# Mutating a minibinder against a four-helix bundle protein

Our target was a four-helix bundle protein from Bacteroidota.

Target sequence: MYTYNFEKLEIWQLSKNLTVMIYNTTKDFPDSEKFGITNQLRRAAVSIPTNIAEGVNKTSEKERSRYLQIAYGSSMEVISLLLISNELNYIYSEDLEKCRIIINEISNKINAYNRKLNTHSKS

Starting binder sequence: GRRRRSRRRRRRNERLEEEIAALYGQVLGEEFPAAVREFAQAQQDGDPEGAQEAFARIERLVERLKTLVELRQALARS

A model of the two together, with the target as the first chain:
Amino acid sequence: MYTYNFEKLEIWQLSKNLTVMIYNTTKDFPDSEKFGITNQLRRAAVSIPTNIAEGVNKTSEKERSRYLQIAYGSSMEVISLLLISNELNYIYSEDLEKCRIIINEISNKINAYNRKLNTHSKS
Amino acid sequence: GRRRRSRRRRRRNERLEEEIAALYGQVLGEEFPAAVREFAQAQQDGDPEGAQEAFARIERLVERLKTLVELRQALARS
Repeated sequence: MYTYNFEKLEIWQLSKNLTVMIYNTTKDFPDSEKFGITNQLRRAAVSIPTNIAEGVNKTSEKERSRYLQIAYGSSMEVISLLLISNELNYIYSEDLEKCRIIINEISNKINAYNRKLNTHSKS
Repeated sequence: GRRRRSRRRRRRNERLEEEIAALYGQVLGEEFPAAVREFAQAQQDGDPEGAQEAFARIERLVERLKTLVELRQALARS
């Protein structure tokens, strides 16, 4: 049985878990948000593991970094929409904090990777 | 009389709901993601002024979304 390389990456596993949490959390959002915040949260959440997986398959480090930057932007979109959702009383602070911890870890790992690439390519 | 006033009020409310929905979709689906991408890019570039400007835009867009949600809810109750 084949296991794709991205499945072994901690950052991909974190982003997959976050995506599942977002789908579960948004089930309770009002129906008026079905094509609004619910849709945007789910789209942004799925974008994170998708772009991580796509980037790891690139042979060019510049292309890999580009996909990771997209994943980083999507992770910022997710936390921003969760903060809005909390202010609108769609999500409890406890659930928001669980997602924030995972998002912080994902974004920190992407930033550390991108800093290493910039330093390495210049040297 | 009353029927004509009721139909006129209903048509006005429908136009307002359509306008609110259009603005909500534009802010949430286009302006807000774009501002978040600008913030993310500024962070990647080590550009604190750009990050601050993008963050201020995000804050203004959040307030607009909250206002639009409140207006949408108010019209739904009327």

Every structure and binding effect you will see was predicted by computer, and none was measured at the bench.

## 1. Y24L and V36M

We begin with two mutations in the binder's first helix. Tyr24 lay against the target's Glu33 and hydrogen-bonded to it, while Val36 rested on the target's Met76 and Glu77.

In silico, this design underperformed the starting baseline by a wide margin. Met36 kept valine's partners, but Leu24 made no steady contact. Elsewhere, the binder's Arg72 lost its hydrogen bond to the target's Ser32, and its Leu65 settled against the target's Ile84. This design alone could not tell us which mutation was costly.

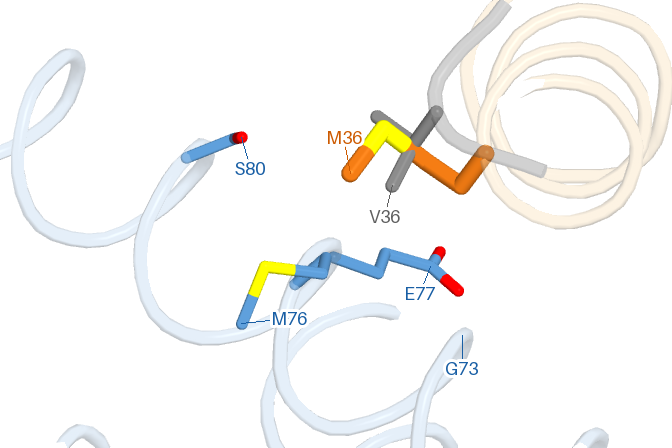
V36M beside the target's Met76, Glu77 and Ser80, with the old side chain in gray, the new one in orange and target residues in blue. Only one of the repeated predictions is pictured each time, with dashes for its possible hydrogen bonds; the text goes by what most predictions agree on, which may be fewer bonds.

## 2. R72G

Now to the second helix, where Arg72 leaned on the target's Ser32, hydrogen-bonded to it and formed a salt bridge with Glu33.

The design underperformed the baseline in silico. Glycine, having no side chain, held none of those contacts. Their loss probably explains the result, though glycine also tends to loosen a helix.

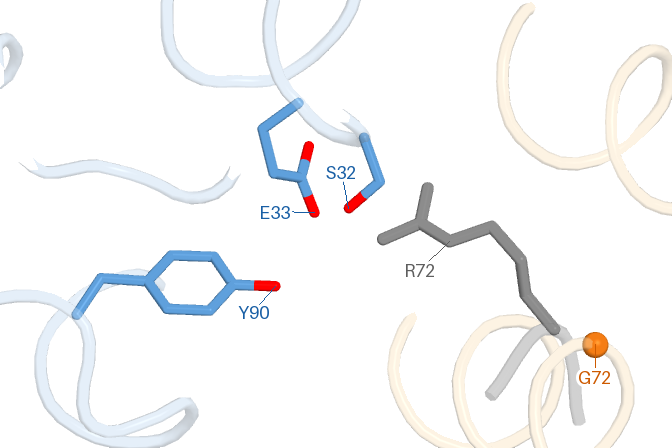
R72G near the target's Ser32, Glu33 and Tyr90.

## 3. L28N

Leu28, in the first helix, nestled against the target's Gly36, Ile37 and Gln40.

With asparagine there, the design badly underperformed in silico, and the complex could not be modelled with confidence. Presumably a shorter, polar side chain was a poor substitute for leucine's hydrophobic surface against Ile37.

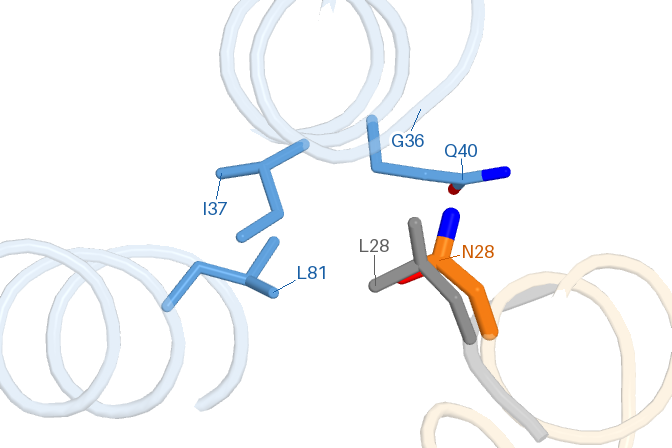
L28N, laid onto the baseline's pose, near the target's Gly36, Ile37 and Gln40.

## 4. K66Q and R72Q

Here two charges on the second helix were removed together. Lys66 had formed a salt bridge with the target's Glu87, and Arg72 had engaged Ser32 and Glu33.

The pair underperformed severely in silico, leaving no reliable binding arrangement to inspect. Neutral glutamine cannot form a salt bridge, so losing both charge pairings is a plausible cause, but we cannot apportion the blame.

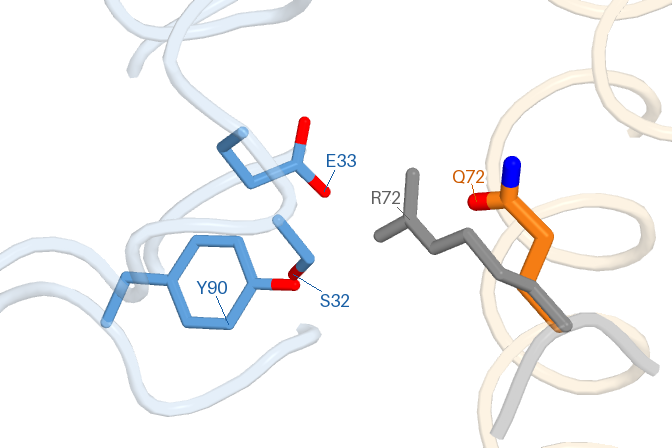
R72Q near the target's Ser32, Glu33 and Tyr90.

## 5. R37Q and Q44F

Back on the first helix, Arg37 had no lasting contact with the target, and Gln44 hydrogen-bonded to the target's Asn111.

This design outperformed the baseline in silico and took its place. Gln37 touched the target's Gly73, and Phe44 spread across Gln69, Tyr72, Ile110 and Asn114. The binder's Gln41 also gained a hydrogen bond to Gln69. Broad aromatic packing could well be worth more than an exposed hydrogen bond, although for now the credit belonged to the pair.

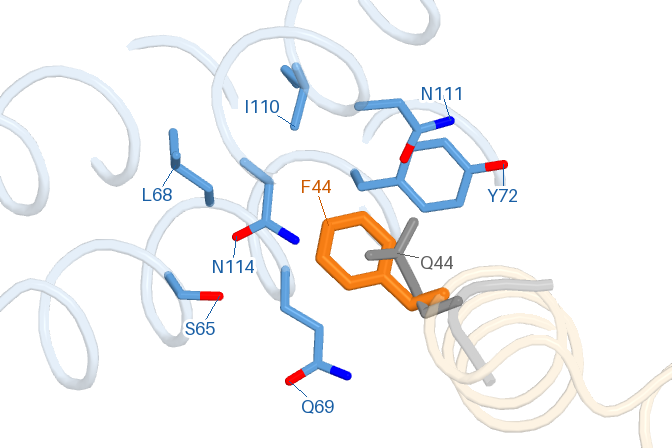
Q44F among the target's Gln69, Tyr72, Ile110, Asn111 and Asn114.

## 6. V62S

Val62, on the second helix, sat against the target's Ile84.

Serine outperformed valine in silico, so V62S joined the baseline. Ser62 still touched Ile84, and the binder's Lys66 now lay against the target's Glu87 and Leu88. Perhaps the smaller side chain let this helix settle more snugly.

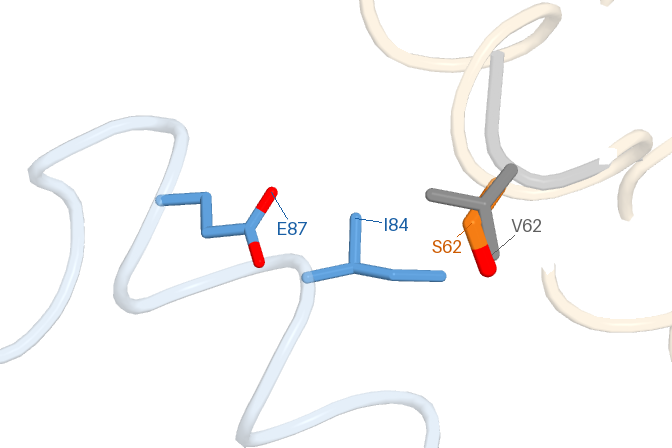
V62S beside the target's Ile84 and Glu87.

## 7. L28K

We return to Leu28 and its contacts with the target's Gly36, Ile37 and Gln40, this time with lysine.

The result was a steep underperformance in silico, with no trustworthy placement of the binder. Lysine has a hydrocarbon stem, but its charged tip was probably unwelcome in a site that suited leucine.

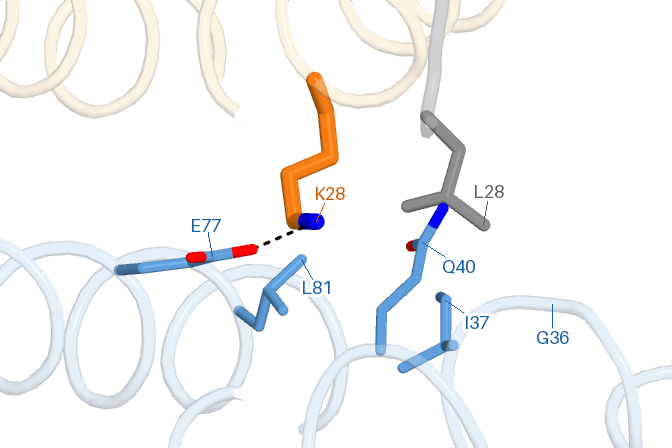
L28K near the target's Gly36, Ile37, Gln40 and Glu77.

## 8. L65W

Leu65, on the second helix, only grazed the target's Ile84.

Tryptophan at this position greatly underperformed in silico. It did reach the target's Ile37, Leu81, Ile84 and Leu88, but look at the cost to other binder residues. Tyr24 stopped packing on Glu33, Lys66 left Leu88, and Arg72 lost a hydrogen bond to Ser32. The bulky ring may have wedged its neighbours away from the target.

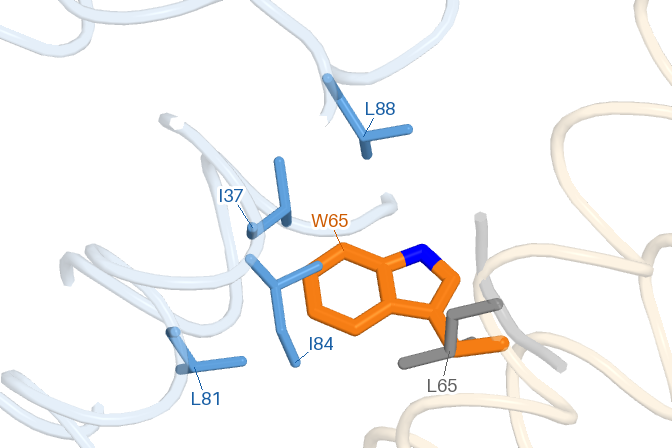
L65W among the target's Ile37, Leu81, Ile84 and Leu88.

## 9. E63D

On the same helix, Glu63 placed its negative charge close to another, the target's Glu87.

The design ran level with the baseline in silico and was not kept. The shorter Asp63 made no steady target contact. Any repulsion it relieved was apparently minor.

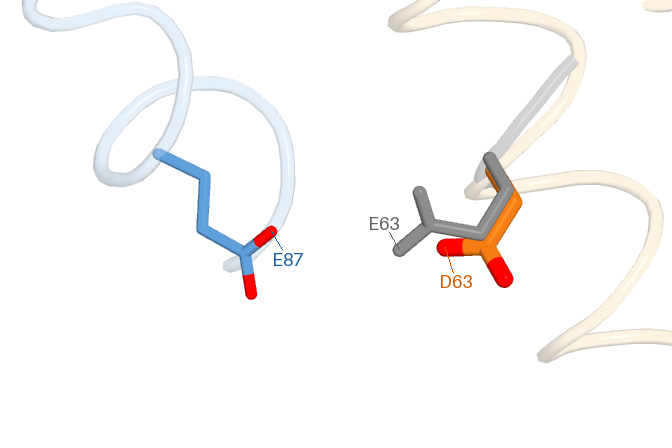
E63D near the target's Glu87.

## 10. Y24L

Next came Y24L by itself, removing the tyrosine that packed against and hydrogen-bonded to the target's Glu33.

In silico it matched the baseline, which stayed as it was. Leu24 made no steady contact, but the binder's Leu65 met the target's Ile84, and Arg72 lay against Ser32, shifting its hydrogen bond to that residue's backbone. So Tyr24 seemed dispensable. That casts suspicion on V36M in the first design, though the baseline had since changed.

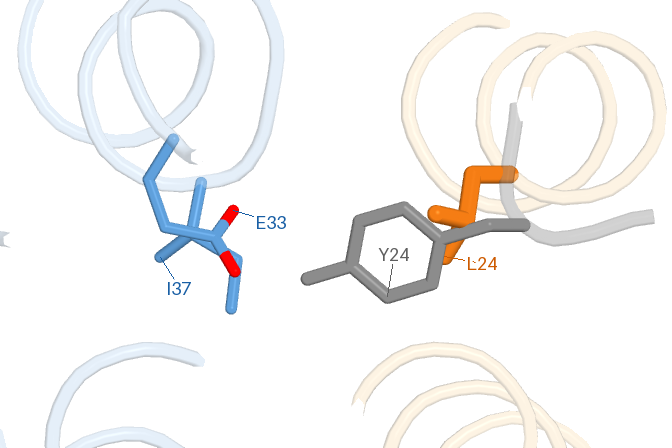
Y24L near the target's Glu33 and Ile37.

## 11. L28R

Arginine was then tried in place of Leu28, the residue covering the target's Gly36, Ile37 and Gln40.

It underperformed dramatically in silico. Yet Arg28 kept those contacts and added hydrogen bonds to Gln40, including one involving backbone. The binder's Ala40 also reached the target's Met76, while Arg72 lost a hydrogen bond to Ser32. Taken with asparagine and lysine, this suggests that burying a polar group here cost more than hydrogen bonds could repay.

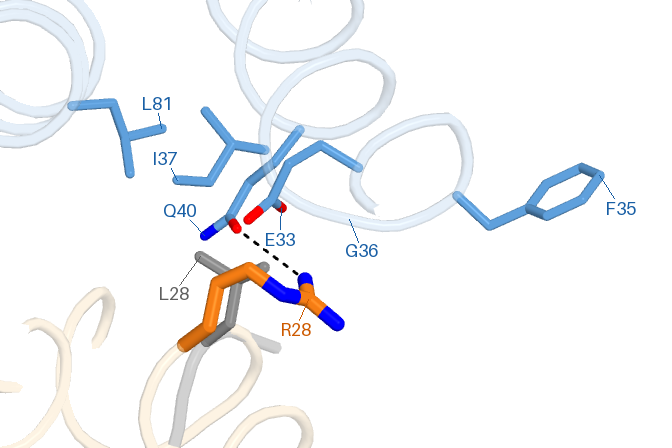
L28R against the target's Gly36, Ile37 and Gln40.

## 12. Q37R

This mutation restored the original arginine at position 37, where glutamine just brushed the target's Gly73.

Performance in silico was essentially unchanged, and we kept glutamine. Arg37 again found no steady partner. The useful inference is that Q44F probably supplied the gain in the fifth design.

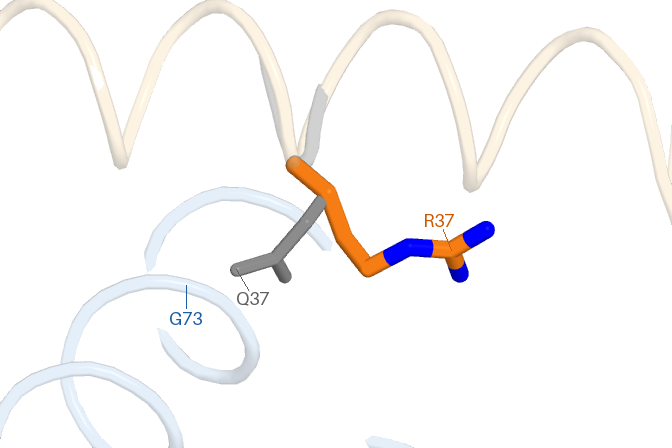
Q37R near the target's Gly73.

## 13. F44Y and S62V

This design altered both helices. Phe44 was lying across the target's Leu68, Gln69, Tyr72, Ile110 and Asn114, and Ser62 was touching Ile84.

Together the mutations underperformed the baseline in silico. Tyr44 hydrogen-bonded to the target's Ser65 and stayed on Gln69 and Asn114, but gave up Leu68, Tyr72 and Ile110. Val62 still touched Ile84. The hydroxyl may have drawn the ring off its hydrophobic partners, but undoing the favourable V62S could also account for the decline.

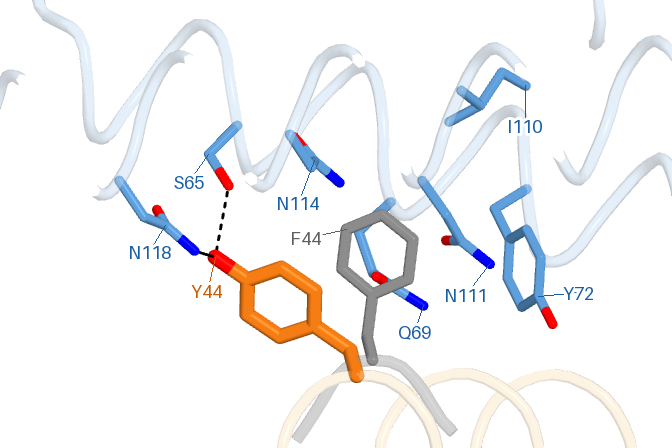
F44Y near the target's Ser65, Gln69, Tyr72 and Asn114.

## 14. R2S

Arg2, at the very start of the first helix, had no steady contact with the target.

The serine design performed on a par with the baseline in silico and was set aside. Ser2 made no contact either, and so far from the interface the lost charge seemed to matter little.

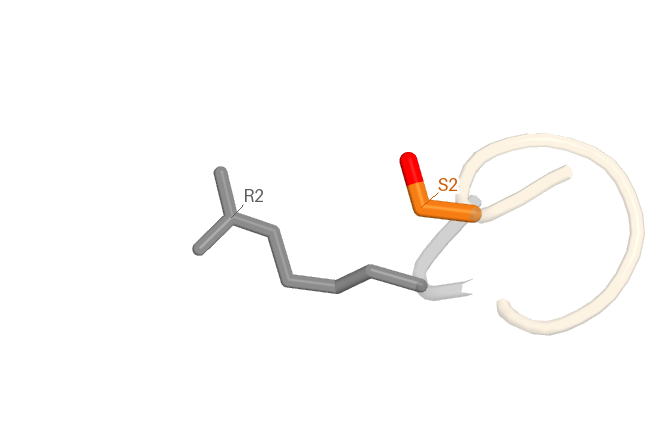
R2S, with no target residue close enough to be drawn.

## 15. V36K

Back at position 36, lysine replaced the valine resting on the target's Met76 and Glu77.

In silico, the design underperformed heavily. Lys36 kept both contacts and hydrogen-bonded to the target's Ser80. The binder's Phe32 gained contact with Glu77, while Lys66 lost Leu88. These contacts do not readily explain the drop. A long, flexible side chain may have fitted poorly, which would agree with our suspicion of methionine.

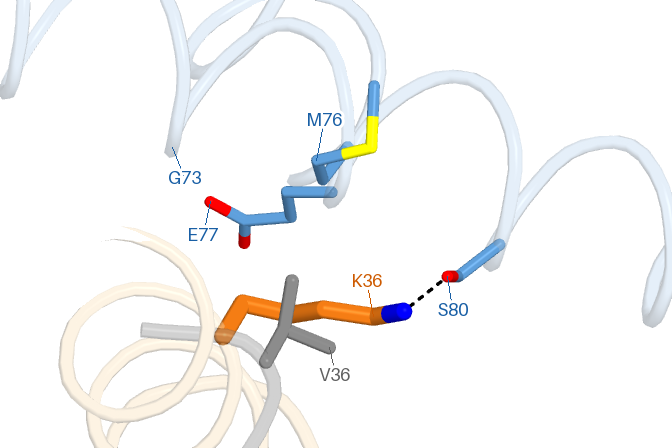
V36K beside the target's Met76, Glu77 and Ser80.

## 16. A40R and V69R

Here each helix received an arginine. Ala40 had been tucked against the target's Tyr72, and Val69 against its Leu88.

This combination underperformed drastically in silico and yielded no dependable model of the complex. Both sites had held small nonpolar residues, and either might have been unable to accommodate a long, charged one.

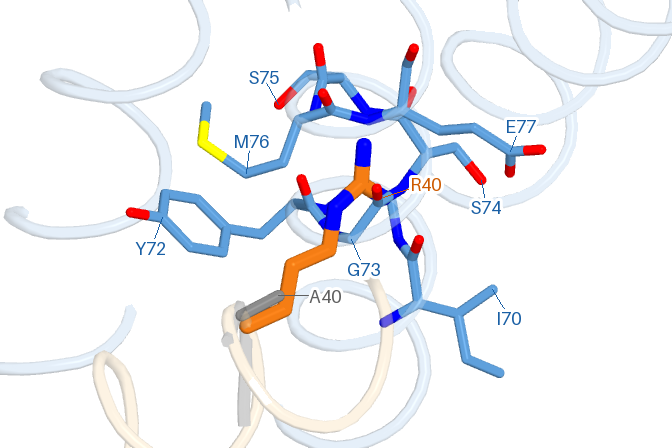
A40R, laid onto the baseline's pose, near the target's Tyr72, Gly73 and Met76.

## 17. A40D

Ala40, that small neighbour of the target's Tyr72, was next changed alone to aspartate.

The design markedly underperformed in silico. Asp40 still touched Tyr72, but the binder's Gln43 lost that residue, and Phe44 lost both Tyr72 and Leu68. A larger, charged group probably disturbed the close approach of this part of the helix, as arginine may also have done.

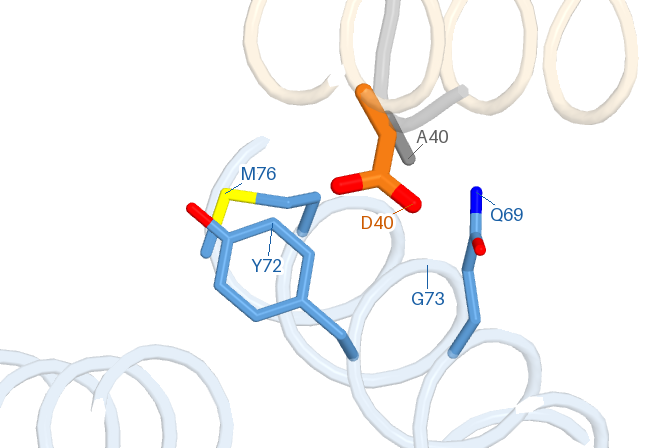
A40D near the target's Gln69, Tyr72, Gly73 and Met76.

## 18. V36H

Histidine was then placed at position 36, where valine contacted the target's Met76 and Glu77.

It outperformed valine in silico, and this design became the baseline. His36 kept both partners, and also packed against the target's Ser80 and hydrogen-bonded to it. The binder's Phe32 reached Glu77, and Gln37 lay against Ile70, hydrogen-bonding to its backbone.

Remember that lysine also bonded to Ser80, so that bond alone cannot be the explanation. More likely, a compact, rigid and largely uncharged ring fitted where longer, flexible chains did not.

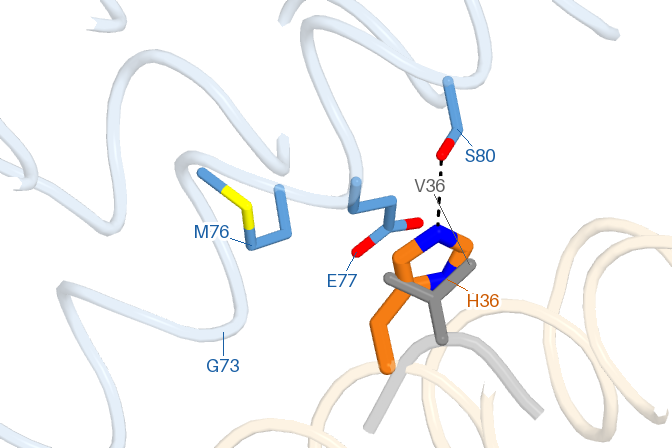
V36H beside the target's Met76, Glu77 and Ser80.

## 19. Q43V and K66I

Gln43, on the first helix, touched the target's Tyr72. Lys66, on the second, lay against Glu87 and formed a salt bridge with it.

In silico, the double mutant neither outperformed nor underperformed the baseline, and it was not adopted. Val43 stayed on Tyr72, while Ile66 packed against the target's Glu87 and Leu88. Hydrophobic contact may have compensated for the salt bridge, though the two mutations could also have offset each other.

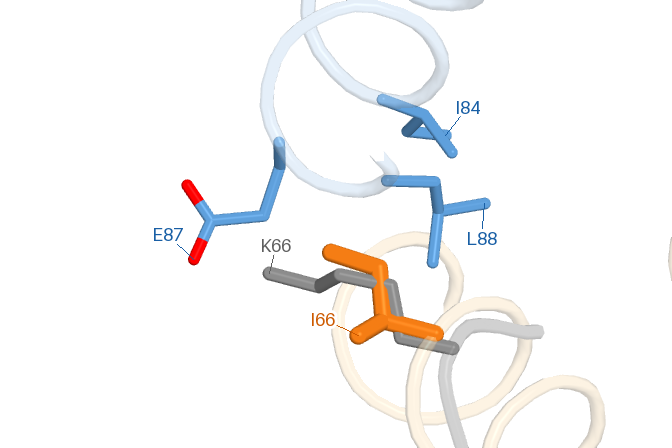
K66I near the target's Ile84, Glu87 and Leu88.

## What this target wants from a binder

The best design overall was the eighteenth, carrying V36H, R37Q, Q44F and V62S. It far outperformed the starting binder in silico, and its interface was predicted with confidence.

Final binder sequence: GRRRRSRRRRRRNERLEEEIAALYGQVLGEEFPAAHQEFAQAQFDGDPEGAQEAFARIERLSERLKTLVELRQALARS

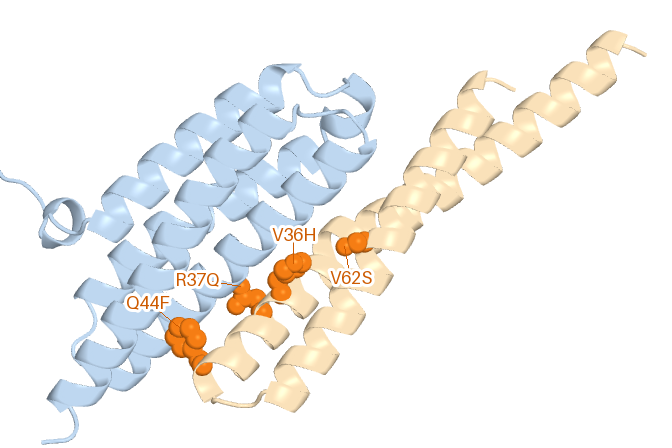
The final complex, with the target in pale blue, the binder in pale orange and the side chains that differ from the start as orange spheres.

So what should you take away? Along the binder's first helix, the predictions favoured hydrophobic Leu28 against the target's Ile37, a compact histidine at 36 beside Met76, Glu77 and Ser80, little Ala40 against Tyr72, and aromatic Phe44 across Leu68, Gln69 and Tyr72. The binder's Phe32 also covered the target's Leu81 and Ile84, although it was never mutated.

On the second helix, they favoured a small serine at 62 beside the target's Ile84, and Arg72 reaching Ser32 and Glu33. Val69 sat on the target's Leu88 but was never tested alone. Binder positions 2, 24, 37 and 63 tolerated the single mutations tried, and the salt bridge from Lys66 appeared replaceable.

The predictions argued against polar or charged residues at binder position 28, lysine and probably methionine at 36, charge at 40, tryptophan's bulk at 65, and stripping away Arg72. Above all, they favoured side chains that fitted the available space, since extra contacts often came with weaker predicted binding.